An isoleucine on a strand of the sporulation protein YqfC sits at the heart of this site, offering both its backbone and its side chain to a nanobody's CDR3 loop. The binder's CDR2 and framework cover neighbouring parts of the target.

The target sequence: MGRRKRKNKKEENIQPINLKKKVTDILELPKEVVLNLPMISMLGNEEMHIENYKGILEYDSERIKIYTSNGVLKLEGRGLSLKAMTTEEIVIKGTIFRIEFLI

The starting nanobody: QVQLVESGGGLVQAGGSLRLSCAASGFTGIIPSMGWYRQAPGKQRELVAAINSGGSTLYADFVKGRFTISRGNAKNTVYLQMNSLSVEDTAVYYCATDTRVFVIYGPYDYWGQGTQVTVSS

Predicted structure:
């Protein structure tokens, strides 16, 4: 029986990033950075930080939709507003009731 | 071919006002939204204000009612009226826009060269 083993080229492992280093070495970047995935963190249900977003699609005090590389992030809540927005990060404040990933 | 040209920057004392203008050219079709960003030394570019083709606006929290974004009669010109300026508003201000009709508030693909705003105490 002949075996056919596909050559696994390209390394698929990305080493953990040392927090003291500048992020310029692709081999040391987290998977999220290499794949440009959204990074989401929350302070309870009152503040959300989103990195690697691609755009805002809908915005009002009760609903925000954020375009990302892996789909749309939909927020539902009350008193939602933009605390800050850079080219790389959104910070949303308010009371968040529901988070939905539209893939 | 797409060009964004800012004007209206300069030196102003704290508490003062400036009006920034941005003219867009080289676009075909609808300009879905336009916005103002700023960048202070050592910081990332951050949204100040945006306005879409329907006239809806978005302001960053630090604006706190001091700035007003508006579109000109031709709809390819955007203005930023900046009142009650403080030293913390010192930055290069960039006009930006995009052609993706489904994205209403950035990040944008097209940028101007920037105009300096300096607020002295």
């Amino acid at each position: 029986m002949g075996r056919r083993k596909r050559k696994n080229k390209k390394e698929e492992n990305i080493q953990p990033i040392n927090l003291k280093k500048k992020v310029t070495d692709i081999l040391e970047l987290p998977k999220e950075v290499v794949l440009n995935l959204p990074m989401i963190s929350m302070l309870g249900n009152e503040e959300m930080h989103i990195e690697n977003y691609k755009g805002i699609l809908e915005y009002d005090s009760e609903r925000i939709k954020i375009y990302t590389s892996n789909g749309v992030l939909k927020l539902e809540g009350r008193g939602l507003s933009l605390k800050a927005m850079t080219t790389e990060e959104i910070v949303i404040k308010g009371t968040i009731f529901r988070i939905e990933f539209l893939i | 071919q797409v060009q964004l040209v800012e004007s209206g920057g300069g030196l102003v004392q704290a508490g003062g006002s400036l009006r920034l203008s941005c003219a867009a050219s080289g676009f075909t079709g609808i300009i879905p939204s336009m916005g103002w960003y700023r960048q202070a030394p050592g910081k990332q570019r951050e949204l100040v204000a945006a306005i879409n083709s329907g006239g809806s606006t978005l302001y960053a929290d630090f604006v706190k009612g001091r700035f007003t974004i508006s579109r000109g009669n031709a709809k390819n010109t955007v203005y930023l009226q900046m009142n009650s300026l403080s030293v913390e508003d010192t930055a290069v201000y960039y006009c930006a826009t995009d052609t993706r009709v489904f994205v209403i508030y950035g990040p944008y693909d097209y940028w101007g060269q920037g105009t300096q705003v300096t607020v002295s105490s």

Every structure and binding outcome here comes from a structure prediction model, with nothing measured. Numbering runs sequentially along each chain and follows no antibody scheme.

The first candidate changes L to I at position 58, in CDR2, where leucine rests against target Y59 and L82. Predicted binding is improved, and this becomes the running best. In this model the isoleucine packs only against target Y59, and binder Y37 leaves target T87. Branching nearer the backbone may suit the spot, though the contacts don't explain the gain.

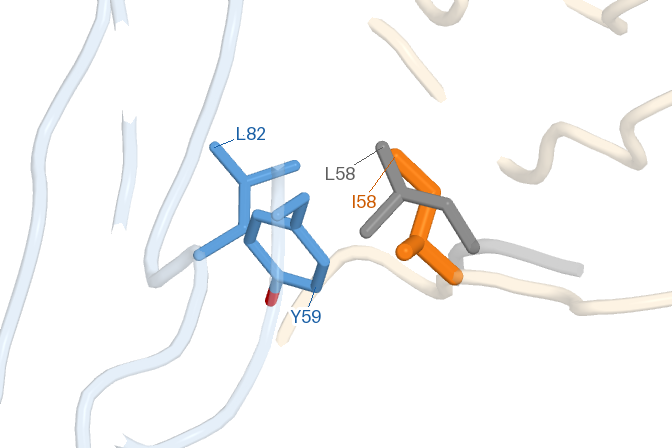
L to I at position 58, with the old side chain gray, the new one orange, and target Y59 and L82 blue. In every panel, a dashed line is a polar contact in that particular model; the text goes by what most predictions agree on, which may be fewer bonds.

In CDR3, P to V at position 107 replaces a proline lying against target Y53 and K54. This candidate is predicted to bind far worse. It cannot be placed reliably on the target, which suggests that the proline ring holds the loop in a shape that fits.

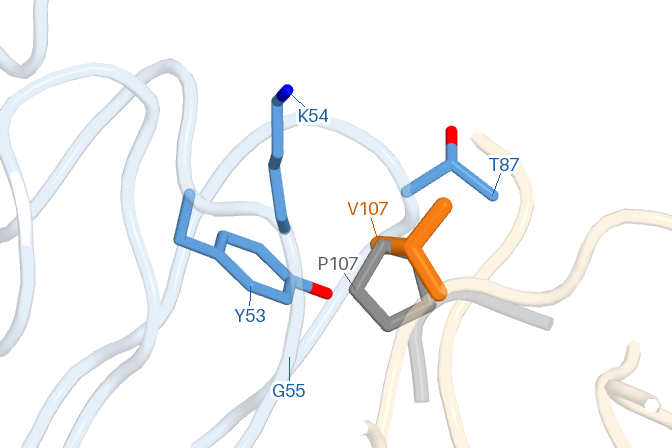
P to V at position 107, with target Y53, K54, G55 and T87.

Y to F at position 105 takes the hydroxyl off a CDR3 residue that contacts target I56 and Y59 and pairs with the I56 backbone. Predicted binding is improved, so the mutation is carried forward. Phenylalanine keeps those interactions, although binder Q44 loses a hydrogen bond to target T86. This largely hydrophobic patch probably prefers a ring with no polar group to strip of water.

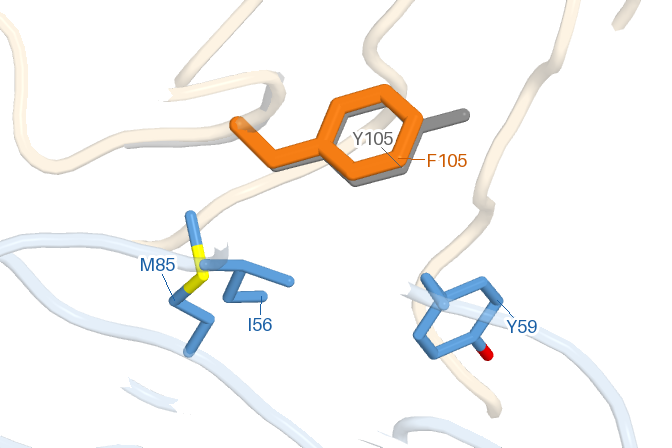
Y to F at position 105, beside target I56, Y59 and M85.

Next comes I to Y at position 58, where the running best's isoleucine now touches both target Y59 and L82. The result is a large reduction in predicted binding. Tyrosine keeps both neighbours and even hydrogen-bonds to the L82 backbone, while binder Q44 engages target T86 and binder D61 stops packing against target K93. Perhaps the bulky ring disturbs how the surrounding surfaces meet.

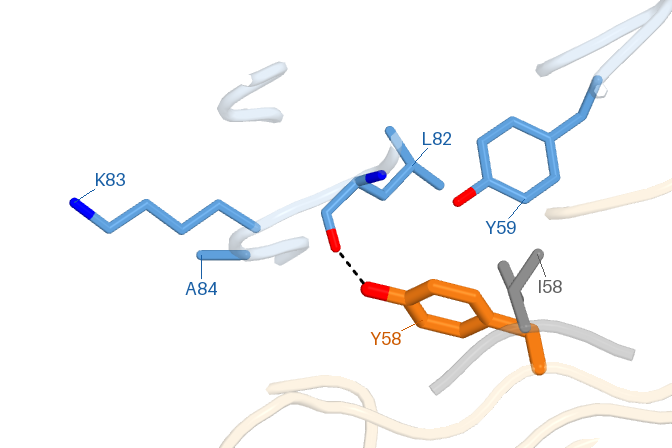
I to Y at position 58, with target Y59, L82, K83 and A84.

The binder has its own Y59, in CDR2, which only grazes target L82. With Y to L at position 59, the design is predicted to bind worse. Leucine makes the same marginal contact, and binder Y37 picks up target T86, so the interface offers no clear explanation.

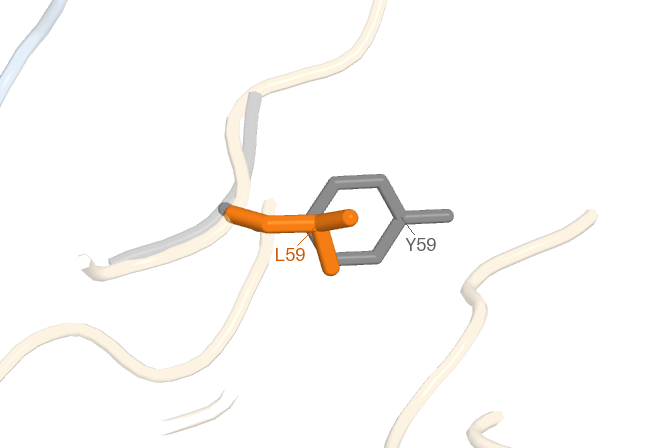
Y to L at binder position 59, with no target residue near enough to draw.

P to D at position 107 puts a carboxylate where proline meets target Y53 and K54. Predicted binding is greatly reduced. The aspartate finds no stable partner and the nanobody shifts, making new framework contacts but losing the hydrogen bonds from binder R100 to target K54 and from binder D61 to target K83. As with valine, the missing ring is the likely cause.

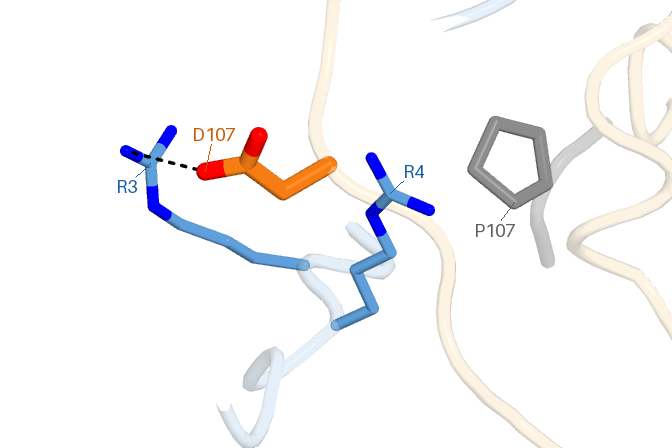
P to D at position 107, with the old binder laid onto the new pose and target R3 and R4 drawn.

G to A at position 106 adds a methyl group to a CDR3 residue whose backbone hydrogen-bonds to that of target I56. The candidate is predicted to bind much worse. Alanine loses that bond and merely brushes target K54, G55 and M85, while binder F105 comes off target Y59. There may be no room for a side chain, or the loop may need backbone angles that favor glycine.

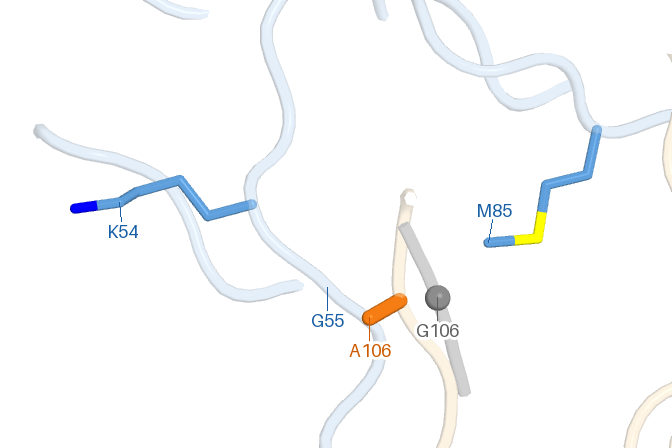
G to A at position 106, near target K54, G55 and M85.

Back in CDR2, Y to V at position 59 replaces the tyrosine that skims target L82. Predicted binding is reduced. Valine has no lasting contact with the target, and binder D61 loses its backbone bond to target K83 and its packing against K83 and K93. The tyrosine may support this stretch of the binder.

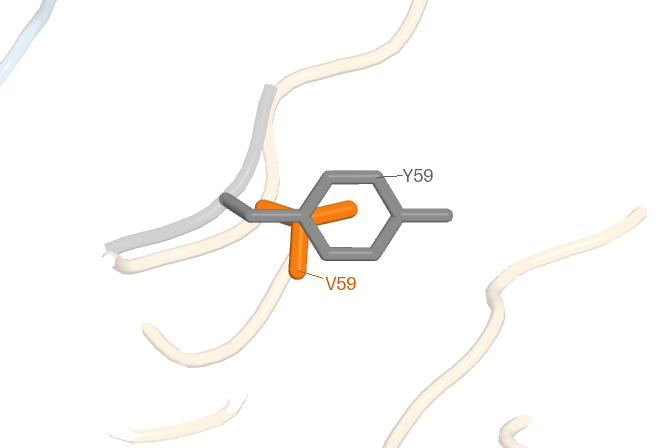
Y to V at binder position 59, with no target residue close enough to show.

R to G at position 100 removes a CDR3 side chain at a residue that hydrogen-bonds to the backbone of target K54. Predicted binding is essentially unchanged, and the running best keeps arginine. Glycine makes no persistent contact, binder V103 gains target L57, and binder F105 loses target Y59. The hydrogen bond seems dispensable, or the repacking offsets its loss.

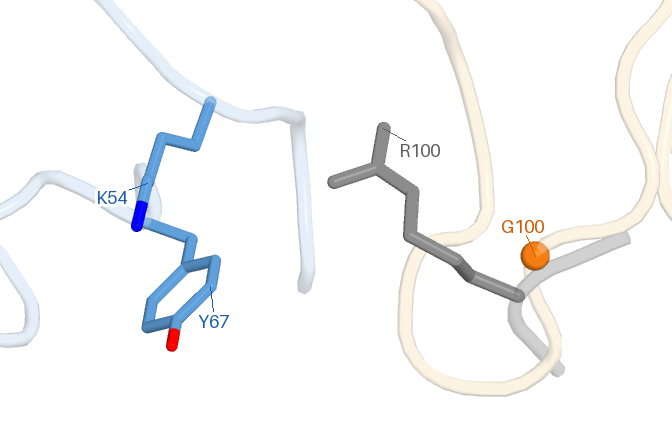
R to G at position 100, with target K54 and Y67.

G to D at position 106 puts a charged side chain on the glycine paired with target I56. Predicted binding is sharply reduced, and no dependable placement of the binder emerges. Taken with alanine, this suggests that the position tolerates side chains poorly, whatever their charge.

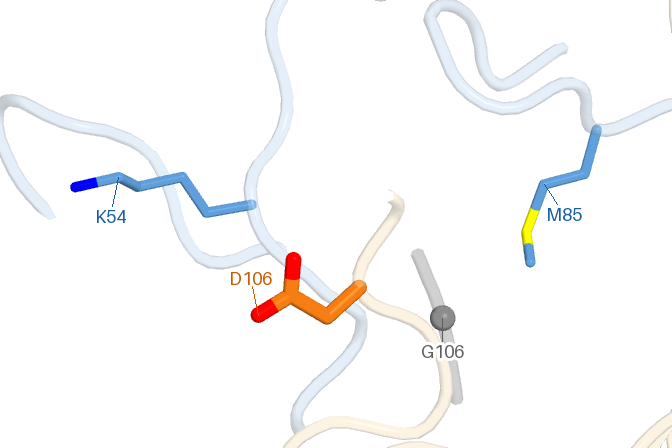
G to D at position 106, with the variant laid onto the earlier design's pose beside target K54 and M85.

I to R at position 104 alters a CDR3 residue that pairs with the target I56 backbone and lies across I56, L57 and E58. This candidate is predicted to bind worse. Arginine turns instead to target K54, packing against it and bonding to its backbone, while binder D61 moves its backbone bond from target K83 to L82. The new contacts apparently cannot replace the pairing and nonpolar packing along the strand.

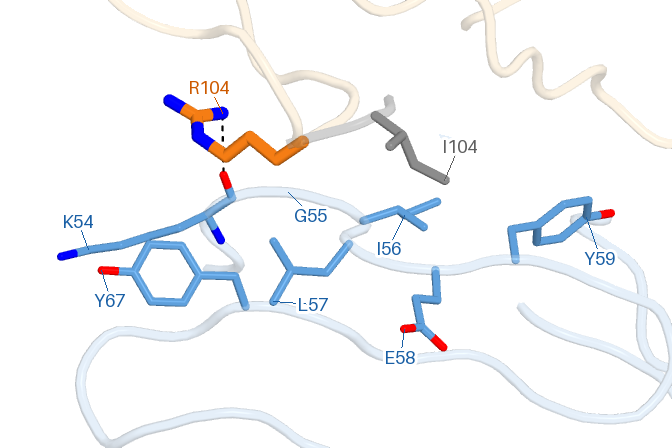
I to R at position 104, with target K54 through Y59 and Y67.

Nearby, F to R at position 102 replaces a ring that leans on target L57 and Y67. Predicted binding is improved, making this the running best. Yet arginine only glances off target L57, and binder G106 loses its backbone bond to target I56, so the contacts don't account for the gain. A charged side chain may simply be more comfortable at this edge of the interface.

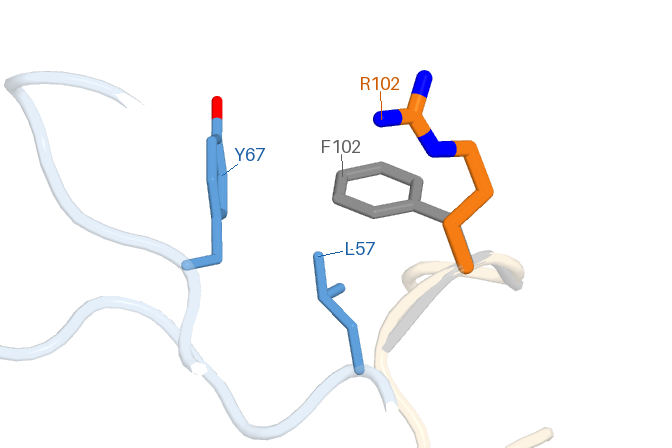
F to R at position 102, beside target L57 and Y67.

D to E at position 109 lengthens a CDR3 side chain that forms a salt bridge with target R3. Predicted binding stays about the same, and aspartate is retained. Glutamate holds no steady contact, while the bond between binder G106 and target I56 returns. A fixed salt bridge does not appear essential.

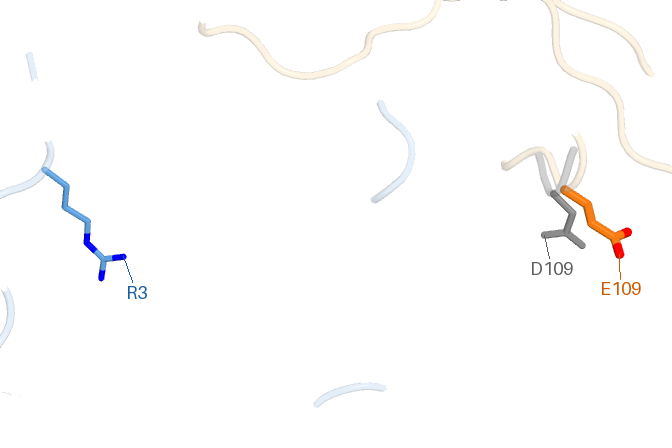
D to E at position 109, with target R3.

D to T at position 109 takes the charge off that same partner of target R3. Here predicted binding is reduced. Threonine, like glutamate, loses the bridge while binder G106 regains its bond. The difference may therefore lie in the negative charge, which could attract the target's basic N-terminal stretch from a distance.

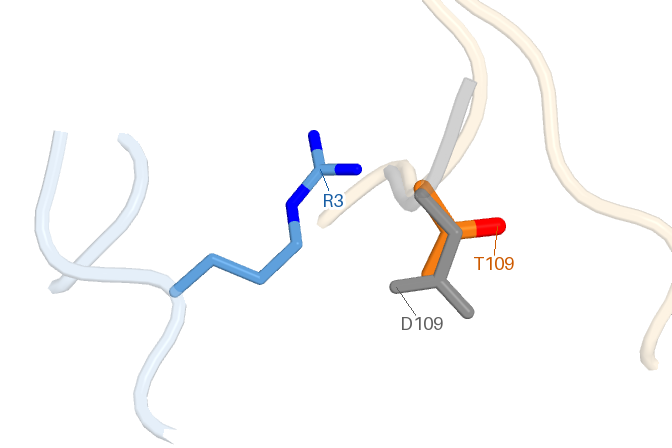
D to T at position 109, with target R3.

Y to N at position 59 puts a small polar group in place of the binder tyrosine at the fringe of target L82. The design is predicted to bind worse. Asparagine touches L82 just as lightly, and binder G106 again bonds to target I56. Since leucine, valine and asparagine all fall short, the aromatic ring may matter to the binder's own structure.

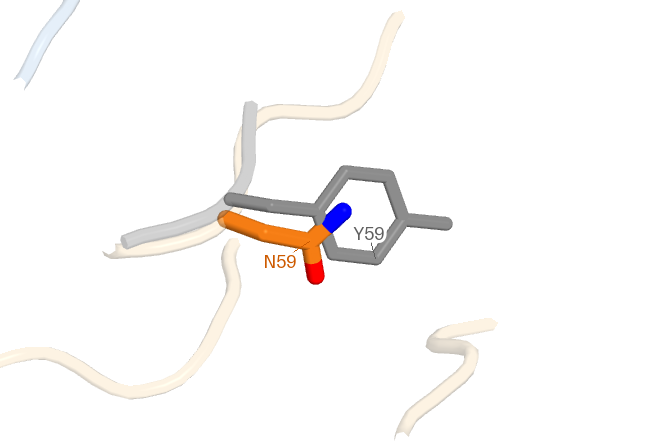
Y to N at binder position 59, with no target residue within drawing range.

I to L at position 104 moves the branch point of the side chain spanning target I56, L57 and E58. Predicted binding is about level, so isoleucine stays. Leucine no longer packs against I56 but keeps the backbone bond to it and the contacts with L57 and E58, which appears to be enough.

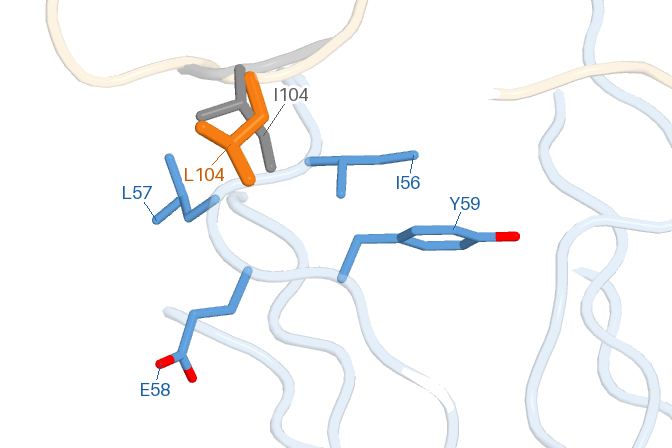
I to L at position 104, along target I56, L57, E58 and Y59.

I to L at position 58 restores the starting residue where isoleucine meets target Y59 and L82. Predicted binding is reduced. Leucine reaches the same residues, so the preference for isoleucine, now seen in both directions, probably reflects a finer matter of shape.

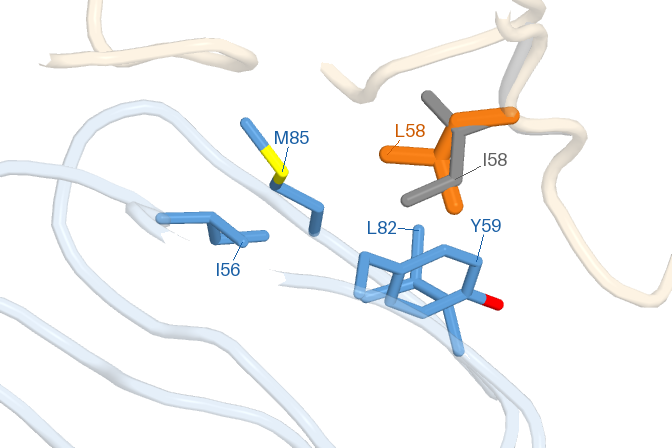
I to L at position 58, with target I56, Y59, L82 and M85.

The best design overall combines L to I at position 58, F to R at position 102 and Y to F at position 105. It is predicted to bind far better than the start, and its interface is modelled with confidence.

Its sequence: QVQLVESGGGLVQAGGSLRLSCAASGFTGIIPSMGWYRQAPGKQRELVAAINSGGSTIYADFVKGRFTISRGNAKNTVYLQMNSLSVEDTAVYYCATDTRVRVIFGPYDYWGQGTQVTVSS

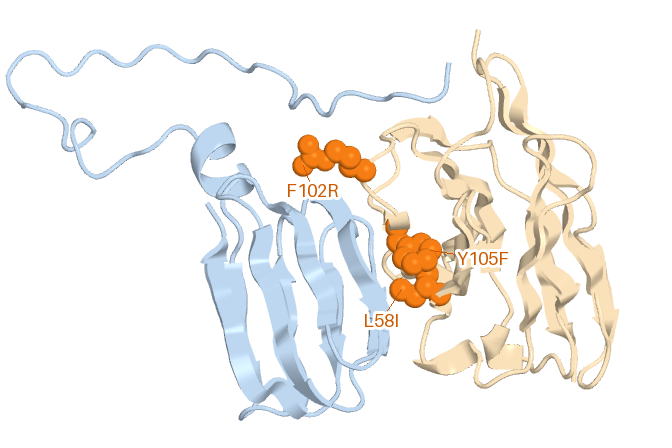
The whole final complex, with the target pale blue, the binder pale orange and the side chains that differ from the start as orange spheres.

For this target, the predictions favor a CDR3 that pairs its backbone with target I56 and covers that strand with nonpolar side chains: isoleucine or leucine at binder position 104 and phenylalanine at 105, followed by glycine at 106 and proline at 107. In CDR2 they favor isoleucine at 58, against target Y59 and L82, and tyrosine at 59 despite its faint contact. Around the edges, arginine does better than phenylalanine at 102, either acidic residue serves at 109, and 100 tolerates glycine. Binder framework residues L47, D61 and W111 complete the modelled interface against target M85, K83, K93 and T87, though none is varied here.

The changes to avoid most are replacing binder G106 or P107 and putting a ring as large as tyrosine at 58. Arginine at 104, threonine at 109 and smaller residues at 59 also cost predicted binding.